Interviewer: The surface this nanobody covers combines helices, strands and loops on its target, a polymerase nucleotidyl transferase domain-containing protein from Thermoprotei.

The target sequence is: MSWEYLKRKWEERKEILKNARQYVKLIKEICVKKIDPDCRVILFGSIARGNYRIDSDIDVLIITDKAKSVWDKANIEVIIERELNIGDPFEFHIVNKNEYENWYKKFIDIYEEF

The starting nanobody is: QLQLVESGGGLVQPGGSLRLSCEASGSIFRIANAAWYRQAPGKQRELVAWILGSRTKGYADSVKGRFTISRDNAKNTVYLQMNSLRPEDTAIYYCAAKDYYDTTGTPHWGKGTPVTVSS

The predicted pose of the binder on its target:
């Protein structure tokens, strides 16, 4: 793996982080169109707090009752990643409404819902 | 039967350090995400630190910069490194964790480990 390849990957990452909200808007559109018209998509973590670094993730919470199993969650993530040709630096948290209300909600302090 | 077992609590002087451990036991439980809570006498249980997935971490403002949450997946264990301890950190510390395969949203709780910060 060449030095030029690693440098290019970091520049690509930097550009994606800079445009995080533009990508999350597209993620919401795909979720509504192809997964669940009632889905909620929430940006949280360091991007939402405004204190991200070059090695930060883009934390995206997707709330949908189509996520009935871990296999459903994996399929939803694959659909989104393929449709947008994305991966790093996104970290998807795909949960159903019960998981959100009972667990995740309390960890989401600063956020932006799309 | 799943059990979360906290350890590493005790008595420490102000400015000292402790490392809490939360080990998940049981044949099928895999920690998906975890959080540390604490409860001082006469107070409500409060969220202290959490880890979601591999790298997403958060902290209560009262402990930010002093406490560090981490995990070791090979040991199915979550840690809370507590530095620069203050008397107001005195509490029973509880681990809460979600099993990877459980989609009900109900976390499992440990029984707690006491931490006393006193001169």
């Amino acid at each position: 793996m060449s030095w030029e390849y690693l440098k290019r990957k970091w520049e690509e990452r930097k550009e994606i982080l800079k445009n995080a909200r533009q990508y999350v808007k597209l993620i919401k559109e795909i979720c509504v169109k192809k997964i669940d018209p009632d889905c909620r998509v929430i940006l949280f973590g360091s991007i939402a707090r405004g204190n991200y670094r070059i090695d930060s993730d883009i934390d995206v919470l997707i709330i949908t009752d189509k996520a009935k199993s871990v296999w459903d969650k994996a399929n939803i993530e694959v659909i989104i990643e393929r449709e947008l040709n994305i991966g790093d630096p996104f970290e998807f948290h795909i949960v159903n409404k019960n998981e959100y209300e009972n667990w995740y909600k309390k960890f989401i302090d600063i956020y932006e819902e799309f | 039967q799943l059990q979360l077992v906290e350890s590493g609590g005790g008595l420490v002087q102000p400015g000292g350090s402790l490392r809490l451990s939360c080990e998940a036991s049981g044949s099928i439980f895999r920690i998906a995400n975890a959080a540390w809570y604490r409860q001082a006498p006469g107070k409500q249980r409060e969220l202290v630190a959490w880890i979601l997935g591999s790298r997403t971490k958060g902290y209560a403002d009262s402990v930010k910069g002093r406490f560090t949450i981490s995990r070791d997946n090979a040991k199915n264990t979550v840690y809370l490194q507590m530095n620069s301890l203050r008397p107001e950190d005195t509490a029973i510390y509880y681990c809460a964790a979600k099993d990877y395969y459980d989609t009900t949203g109900t976390p499992h709780w440990g029984k707690g480990t006491p931490v006393t910060v006193s001169s």

How do they meet?

Designer: The binder's CDR1, CDR2, CDR3 and framework gather around an aromatic helical patch, target Trp103, Tyr104 and Phe107. CDR2 also reaches target Asp57 and Asp59, while CDR3 extends to target Lys68, Ser69 and Val70. Numbering runs sequentially along each chain, without an antibody scheme. All structures and binding effects here are computed predictions, not laboratory measurements.

Interviewer: What does G105I do to the starting design?

Designer: Predicted binding is greatly reduced. Gly105 in CDR3 only grazes target Asn98, Glu99, Asn102 and Trp103, and with isoleucine there is no reliable placement of the binder. Glycine may let the loop lie close to this helix, or bend in a way that other residues resist.

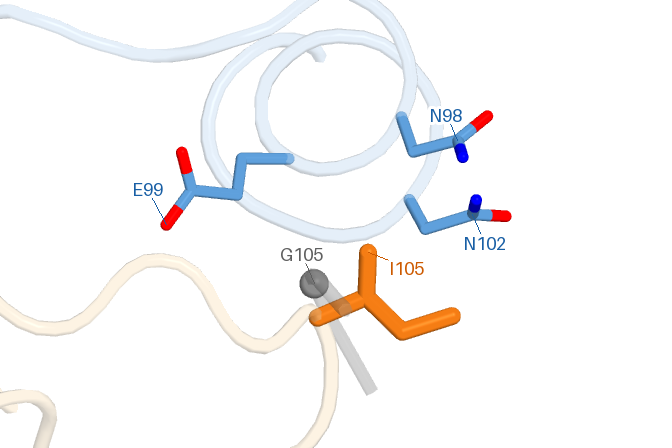
G105I beside target Asn98, Glu99 and Asn102, with the old residue gray, the new one orange and the target's residues blue. Throughout, dashed lines are the polar contacts of just the one model drawn; the description keeps to bonds found in a majority of the models.

Interviewer: What about K98I?

Designer: Predicted binding is improved, and this variant becomes the current lead. Lys98 in CDR3 forms a salt bridge with target Glu99 and rests against target Trp103. Isoleucine gives up the bridge but keeps the ring contact, and binder Ala35 now meets that ring too. Better nonpolar packing around the tryptophan seems to outweigh the lost charge pair.

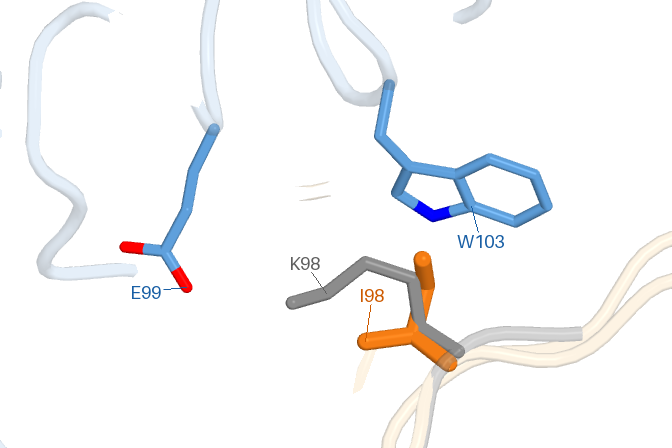
K98I with target Glu99 and Trp103.

Interviewer: How does L52F/A96W/T104L compare with that lead?

Designer: Computed binding goes down sharply. In the lead, CDR2 Leu52 nestles against target Phe44, Tyr104 and Phe107. In CDR3, Ala96 meets target Trp103, and the Thr104 backbone hydrogen-bonds to target Asn102. The variant has no dependable bound structure. Larger rings could crowd the aromatic patch, but the three effects cannot be separated.

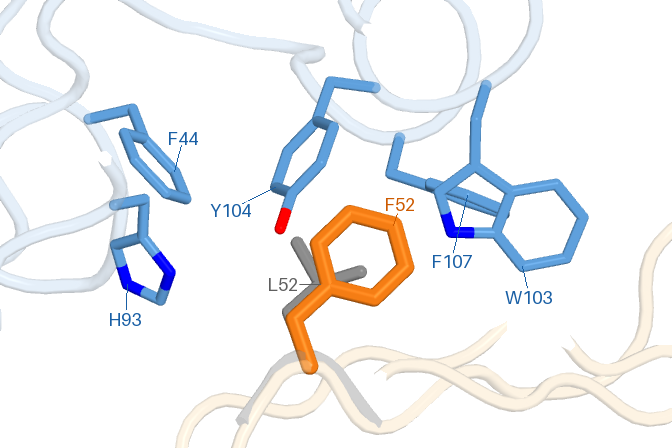
L52F, with the variant overlaid on the earlier design's pose, among target Phe44, His93, Trp103, Tyr104 and Phe107.

Interviewer: And N33I?

Designer: The predicted effect is strongly negative. Asn33 in CDR1 lies against target Trp103 and hydrogen-bonds to target Tyr104. An isoleucine side chain cannot make that bond, and the binder's position becomes uncertain. Even among aromatic rings, this spot appears to need a polar group.

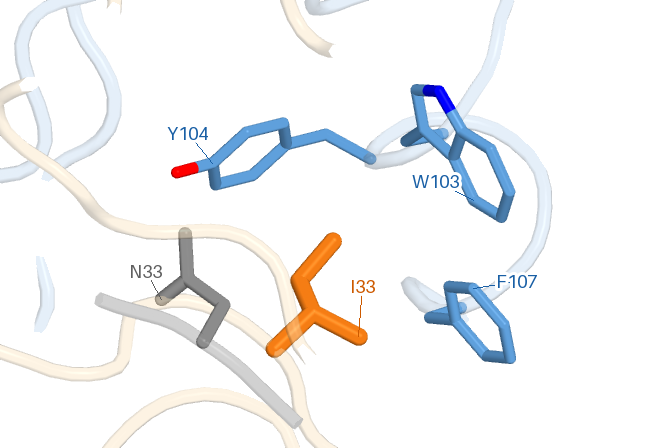
N33I near target Trp103, Tyr104 and Phe107.

Interviewer: What happens with P107Y?

Designer: Predicted binding is much weaker. Pro107 in CDR3 sits against target Trp103, while the tyrosine variant yields no convincing complex. A bulky ring may not fit where the compact proline does.

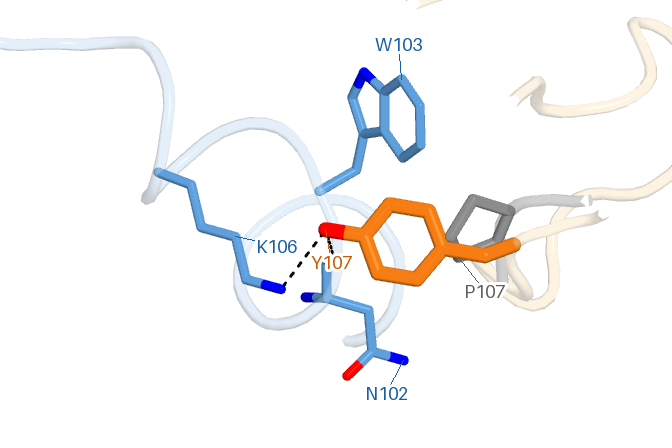
P107Y alongside target Asn102, Trp103 and Lys106.

Interviewer: How does S54Q fare?

Designer: Computed binding goes up, so S54Q joins K98I in the current lead. Both serine and glutamine at this CDR2 position only brush target Glu91. Glutamine is longer and still polar, but the contacts do not explain the gain.

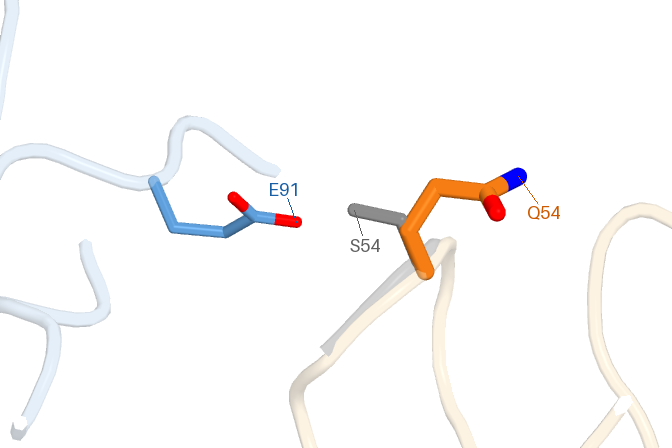
S54Q next to target Glu91.

Interviewer: What does A96F do?

Designer: It greatly reduces predicted binding. The methyl group of binder Ala96 contacts target Trp103, and with phenylalanine no trustworthy arrangement emerges. This single replacement suggests a tight space, which also fits the earlier variant containing A96W.

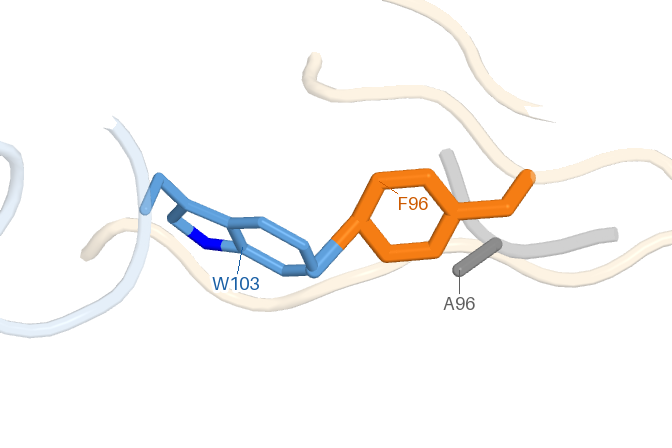
A96F with target Trp103.

Interviewer: What about G105N?

Designer: Predicted binding is far weaker. Binder Gly105 skims target Glu99, Asn102 and Trp103, and asparagine leaves the docking unresolved. A polar side chain fares like the nonpolar isoleucine, pointing to size or backbone shape as the likely constraint.

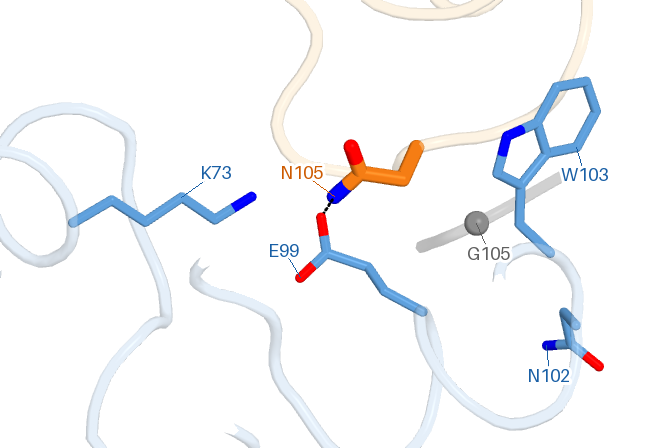
G105N near target Lys73, Glu99, Asn102 and Trp103.

Interviewer: And R55G?

Designer: Computed binding drops steeply. Arg55 in CDR2 forms a salt bridge with target Asp57. Glycine loses it, leaving only a glancing contact with target Glu91, and the binder shifts on the target. The long, positive side chain probably anchors CDR2 to this acidic area, though glycine may also loosen the loop.

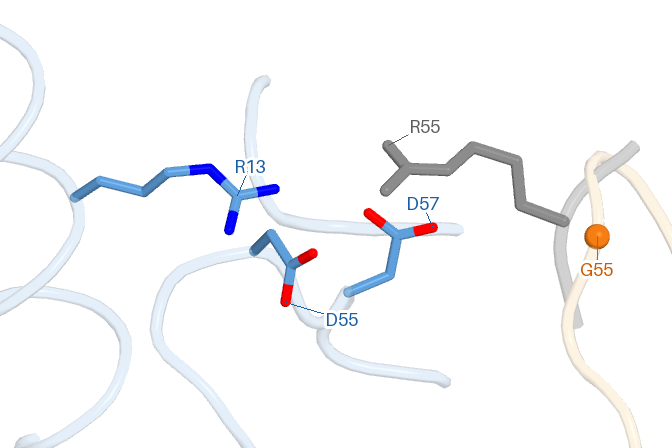
R55G with target Arg13, Asp55 and Asp57.

Interviewer: What comes of T56S/T103D/G105R?

Designer: The predicted effect is large and negative. In the lead, CDR2 Thr56 fits against target Phe44, Asp59 and His93, hydrogen-bonding to the aspartate and histidine. CDR3 Thr103 touches target Ser69 and bonds through its backbone to target Asn96. The variant cannot be placed reliably. Losing binder Gly105 could be enough to cause that, so little follows about either threonine.

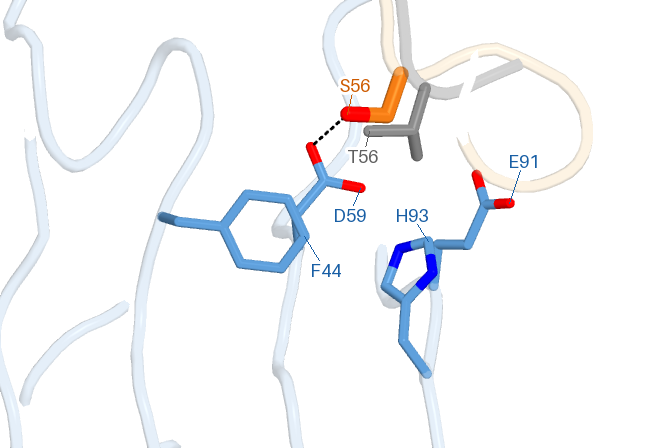
T56S among target Phe44, Asp59, Glu91 and His93.

Interviewer: How about G105H?

Designer: Predicted binding is sharply reduced. Histidine puts a ring where binder Gly105 passes lightly over target Glu99, Asn102 and Trp103, and no well-defined complex results. That is again consistent with a position that has little tolerance for a side chain.

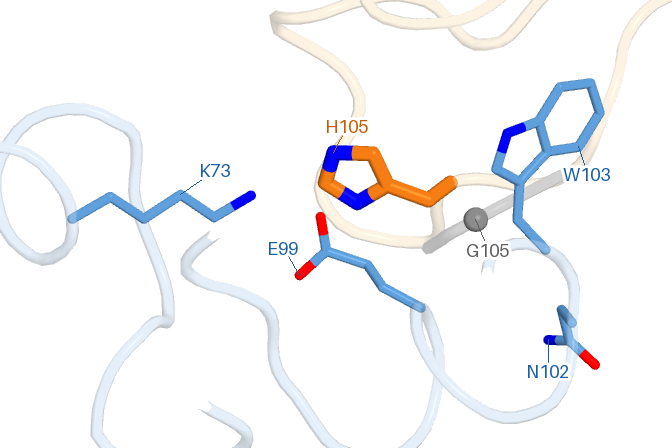
G105H beside target Lys73, Glu99, Asn102 and Trp103.

Interviewer: What does I28G/N33D/Q54E do?

Designer: Predicted binding is stronger, and all three replacements enter the current lead alongside K98I. In CDR1, Asp33 hydrogen-bonds to and lies against both target Trp103 and Tyr104, whereas asparagine bonds only to the tyrosine. A carboxylate can accept hydrogen bonds from both the indole NH and the phenolic hydroxyl. Binder Thr103 also picks up a hydrogen bond to the backbone of target Lys68.

Binder position 28 has no lasting target contact before or after, and position 54 still only brushes target Glu91. N33D is thus a plausible contributor, but no variant isolates it.

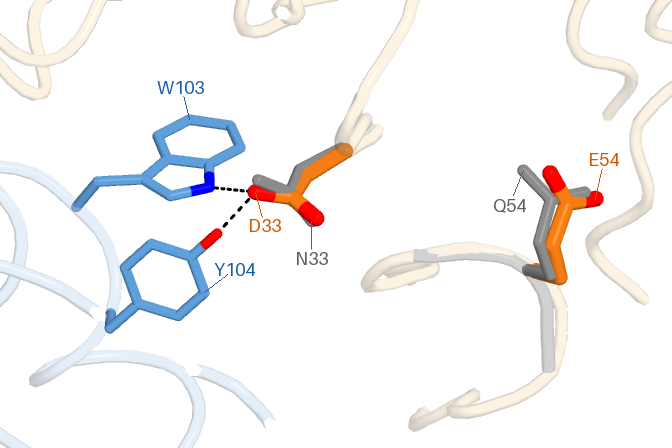
N33D and Q54E, shown with target Trp103 and Tyr104.

Interviewer: And W50M/I98F/T103E?

Designer: Computed binding goes down a long way. In the lead, CDR2 Trp50 rests on target Phe107, binder Ile98 on target Trp103, and binder Thr103 engages target Lys68, Ser69 and Asn96. The variant removes a broad ring, adds bulk beside the target tryptophan and introduces a charge. With no credible bound structure, any of these could be responsible.

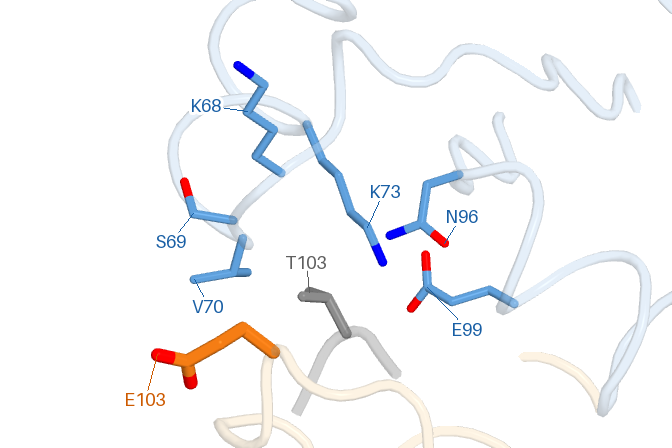
T103E, with the variant overlaid on the earlier design's pose, near target Lys68, Ser69, Val70, Lys73, Asn96 and Glu99.

Interviewer: What happens with G105T?

Designer: Predicted binding is much reduced. Threonine presses against target Glu99, which glycine hardly touches, but other contacts disappear: binder Ala35 leaves target Trp103, binder Tyr101 leaves target Val70, and the binder Thr103 backbone loses its bond to target Asn96. The added side chain seems to gain a local contact at the cost of the wider fit.

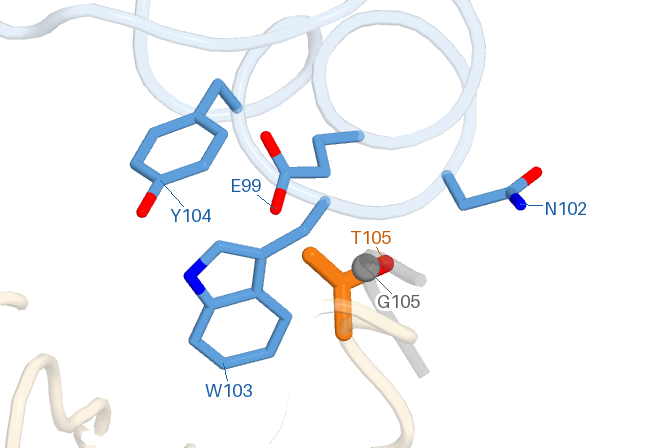
G105T with target Glu99, Asn102, Trp103 and Tyr104.

Interviewer: How does Y100R/Y101F/T103I fare?

Designer: Predicted binding is essentially unchanged, so the current lead stays. In CDR3, Arg100 largely gives up the tyrosine's contact with target Val70, while Phe101 keeps its own. Binder Ile103 trades the hydrogen bond to target Lys68 for packing, retaining the contact with target Ser69 and the backbone bond to target Asn96. Elsewhere, binder Leu52 loses target Phe44, and binder Asp102 comes near the like-charged target Glu99. This stretch appears adaptable, perhaps partly because a backbone bond can survive a change of side chain.

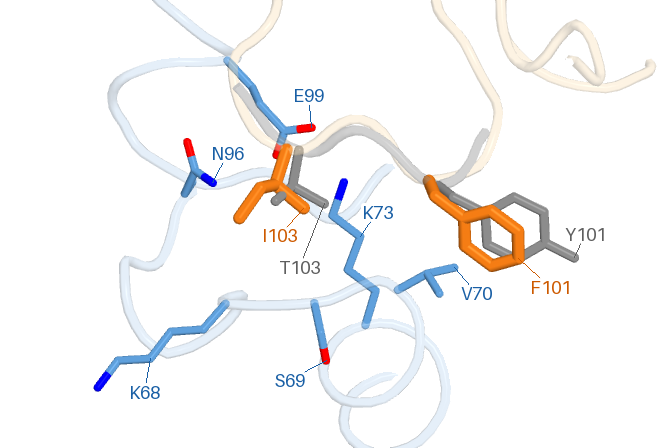
T103I and Y101F near target Lys68, Ser69, Val70, Lys73, Asn96 and Glu99.

Interviewer: What about W50L/L52M/I98Y?

Designer: The predicted effect is heavily negative. Binder Trp50, Leu52 and Ile98 together cover target Phe44, Trp103, Tyr104 and Phe107, and the variant finds no secure position. The replacements remain largely hydrophobic, which suggests that shape matters here, although none can be blamed individually.

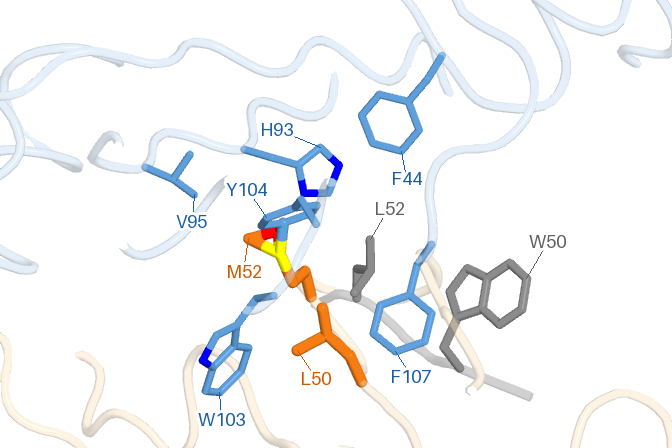
L52M and W50L among target Phe44, His93, Val95, Trp103, Tyr104 and Phe107.

Interviewer: And A32D/I98K/P107G?

Designer: Computed binding holds about level, and the current lead is kept. Binder Lys98 regains the salt bridge with target Glu99 and lies against target Trp103 and Tyr104, but sits near the positive target Lys73. Binder Gly107 keeps little of proline's contact with target Trp103, and binder Ala35 loses that ring. CDR1 Asp32 just reaches target Tyr104, where alanine has no steady contact, and binder Asp102 approaches the like charge of target Glu99. Gains and losses may cancel.

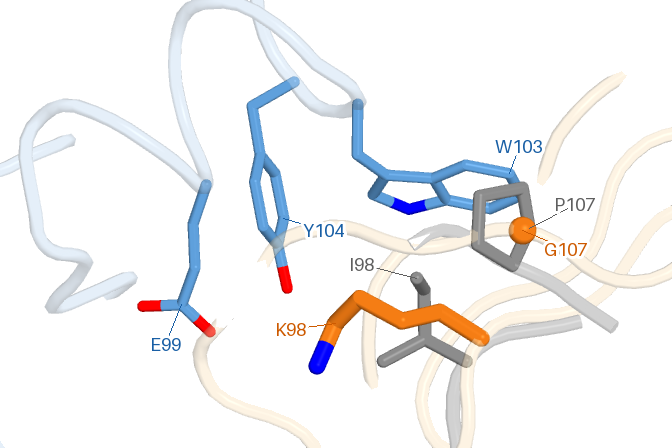
I98K and P107G with target Glu99, Trp103 and Tyr104.

Interviewer: Which variant ranks highest overall?

Designer: The one carrying I28G/N33D/S54E/K98I relative to the start. Its predicted binding is far stronger than the starting design's, and its interface is modelled with confidence.

Its sequence is: QLQLVESGGGLVQPGGSLRLSCEASGSGFRIADAAWYRQAPGKQRELVAWILGERTKGYADSVKGRFTISRDNAKNTVYLQMNSLRPEDTAIYYCAAIDYYDTTGTPHWGKGTPVTVSS

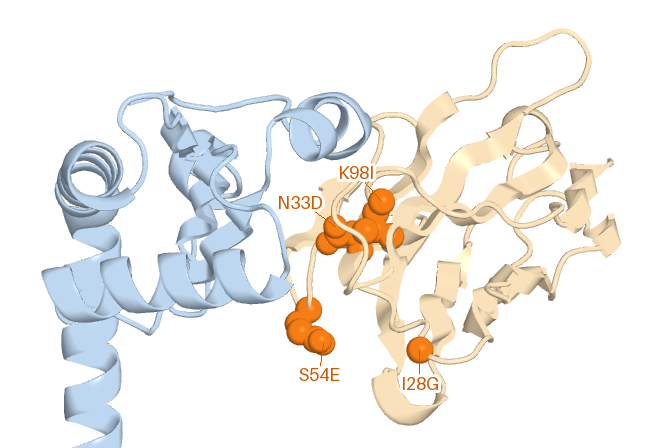
The whole final complex, with the target pale blue, the binder pale orange and side chains that differ from the start as orange spheres.

Interviewer: What does this target want from a binder?

Designer: The predictions favor a close fit around target Trp103, Tyr104 and Phe107. Compact binder residues Ala35, Ala96 and Pro107 surround the tryptophan, together with Ile98, which outranks lysine in a direct comparison. Binder Leu47, Trp50 and Leu52 cover the phenylalanine. At binder position 33 they favor a hydrogen-bond acceptor, with aspartate in the best variant.

On the neighboring acidic surface, they favor a positive residue at binder position 55, where arginine pairs with target Asp57 and Glu91 in the best variant, while binder Thr56 bonds to target Asp59 and His93. Binder positions 100, 101 and 103 allow some variety, at least in combination.

They disfavor every replacement tried for binder Gly105, aromatic bulk at 96 or 107, isoleucine at 33 and glycine at 55. Variants that replace binder Trp50 while putting a ring at 98 also have much weaker predicted binding.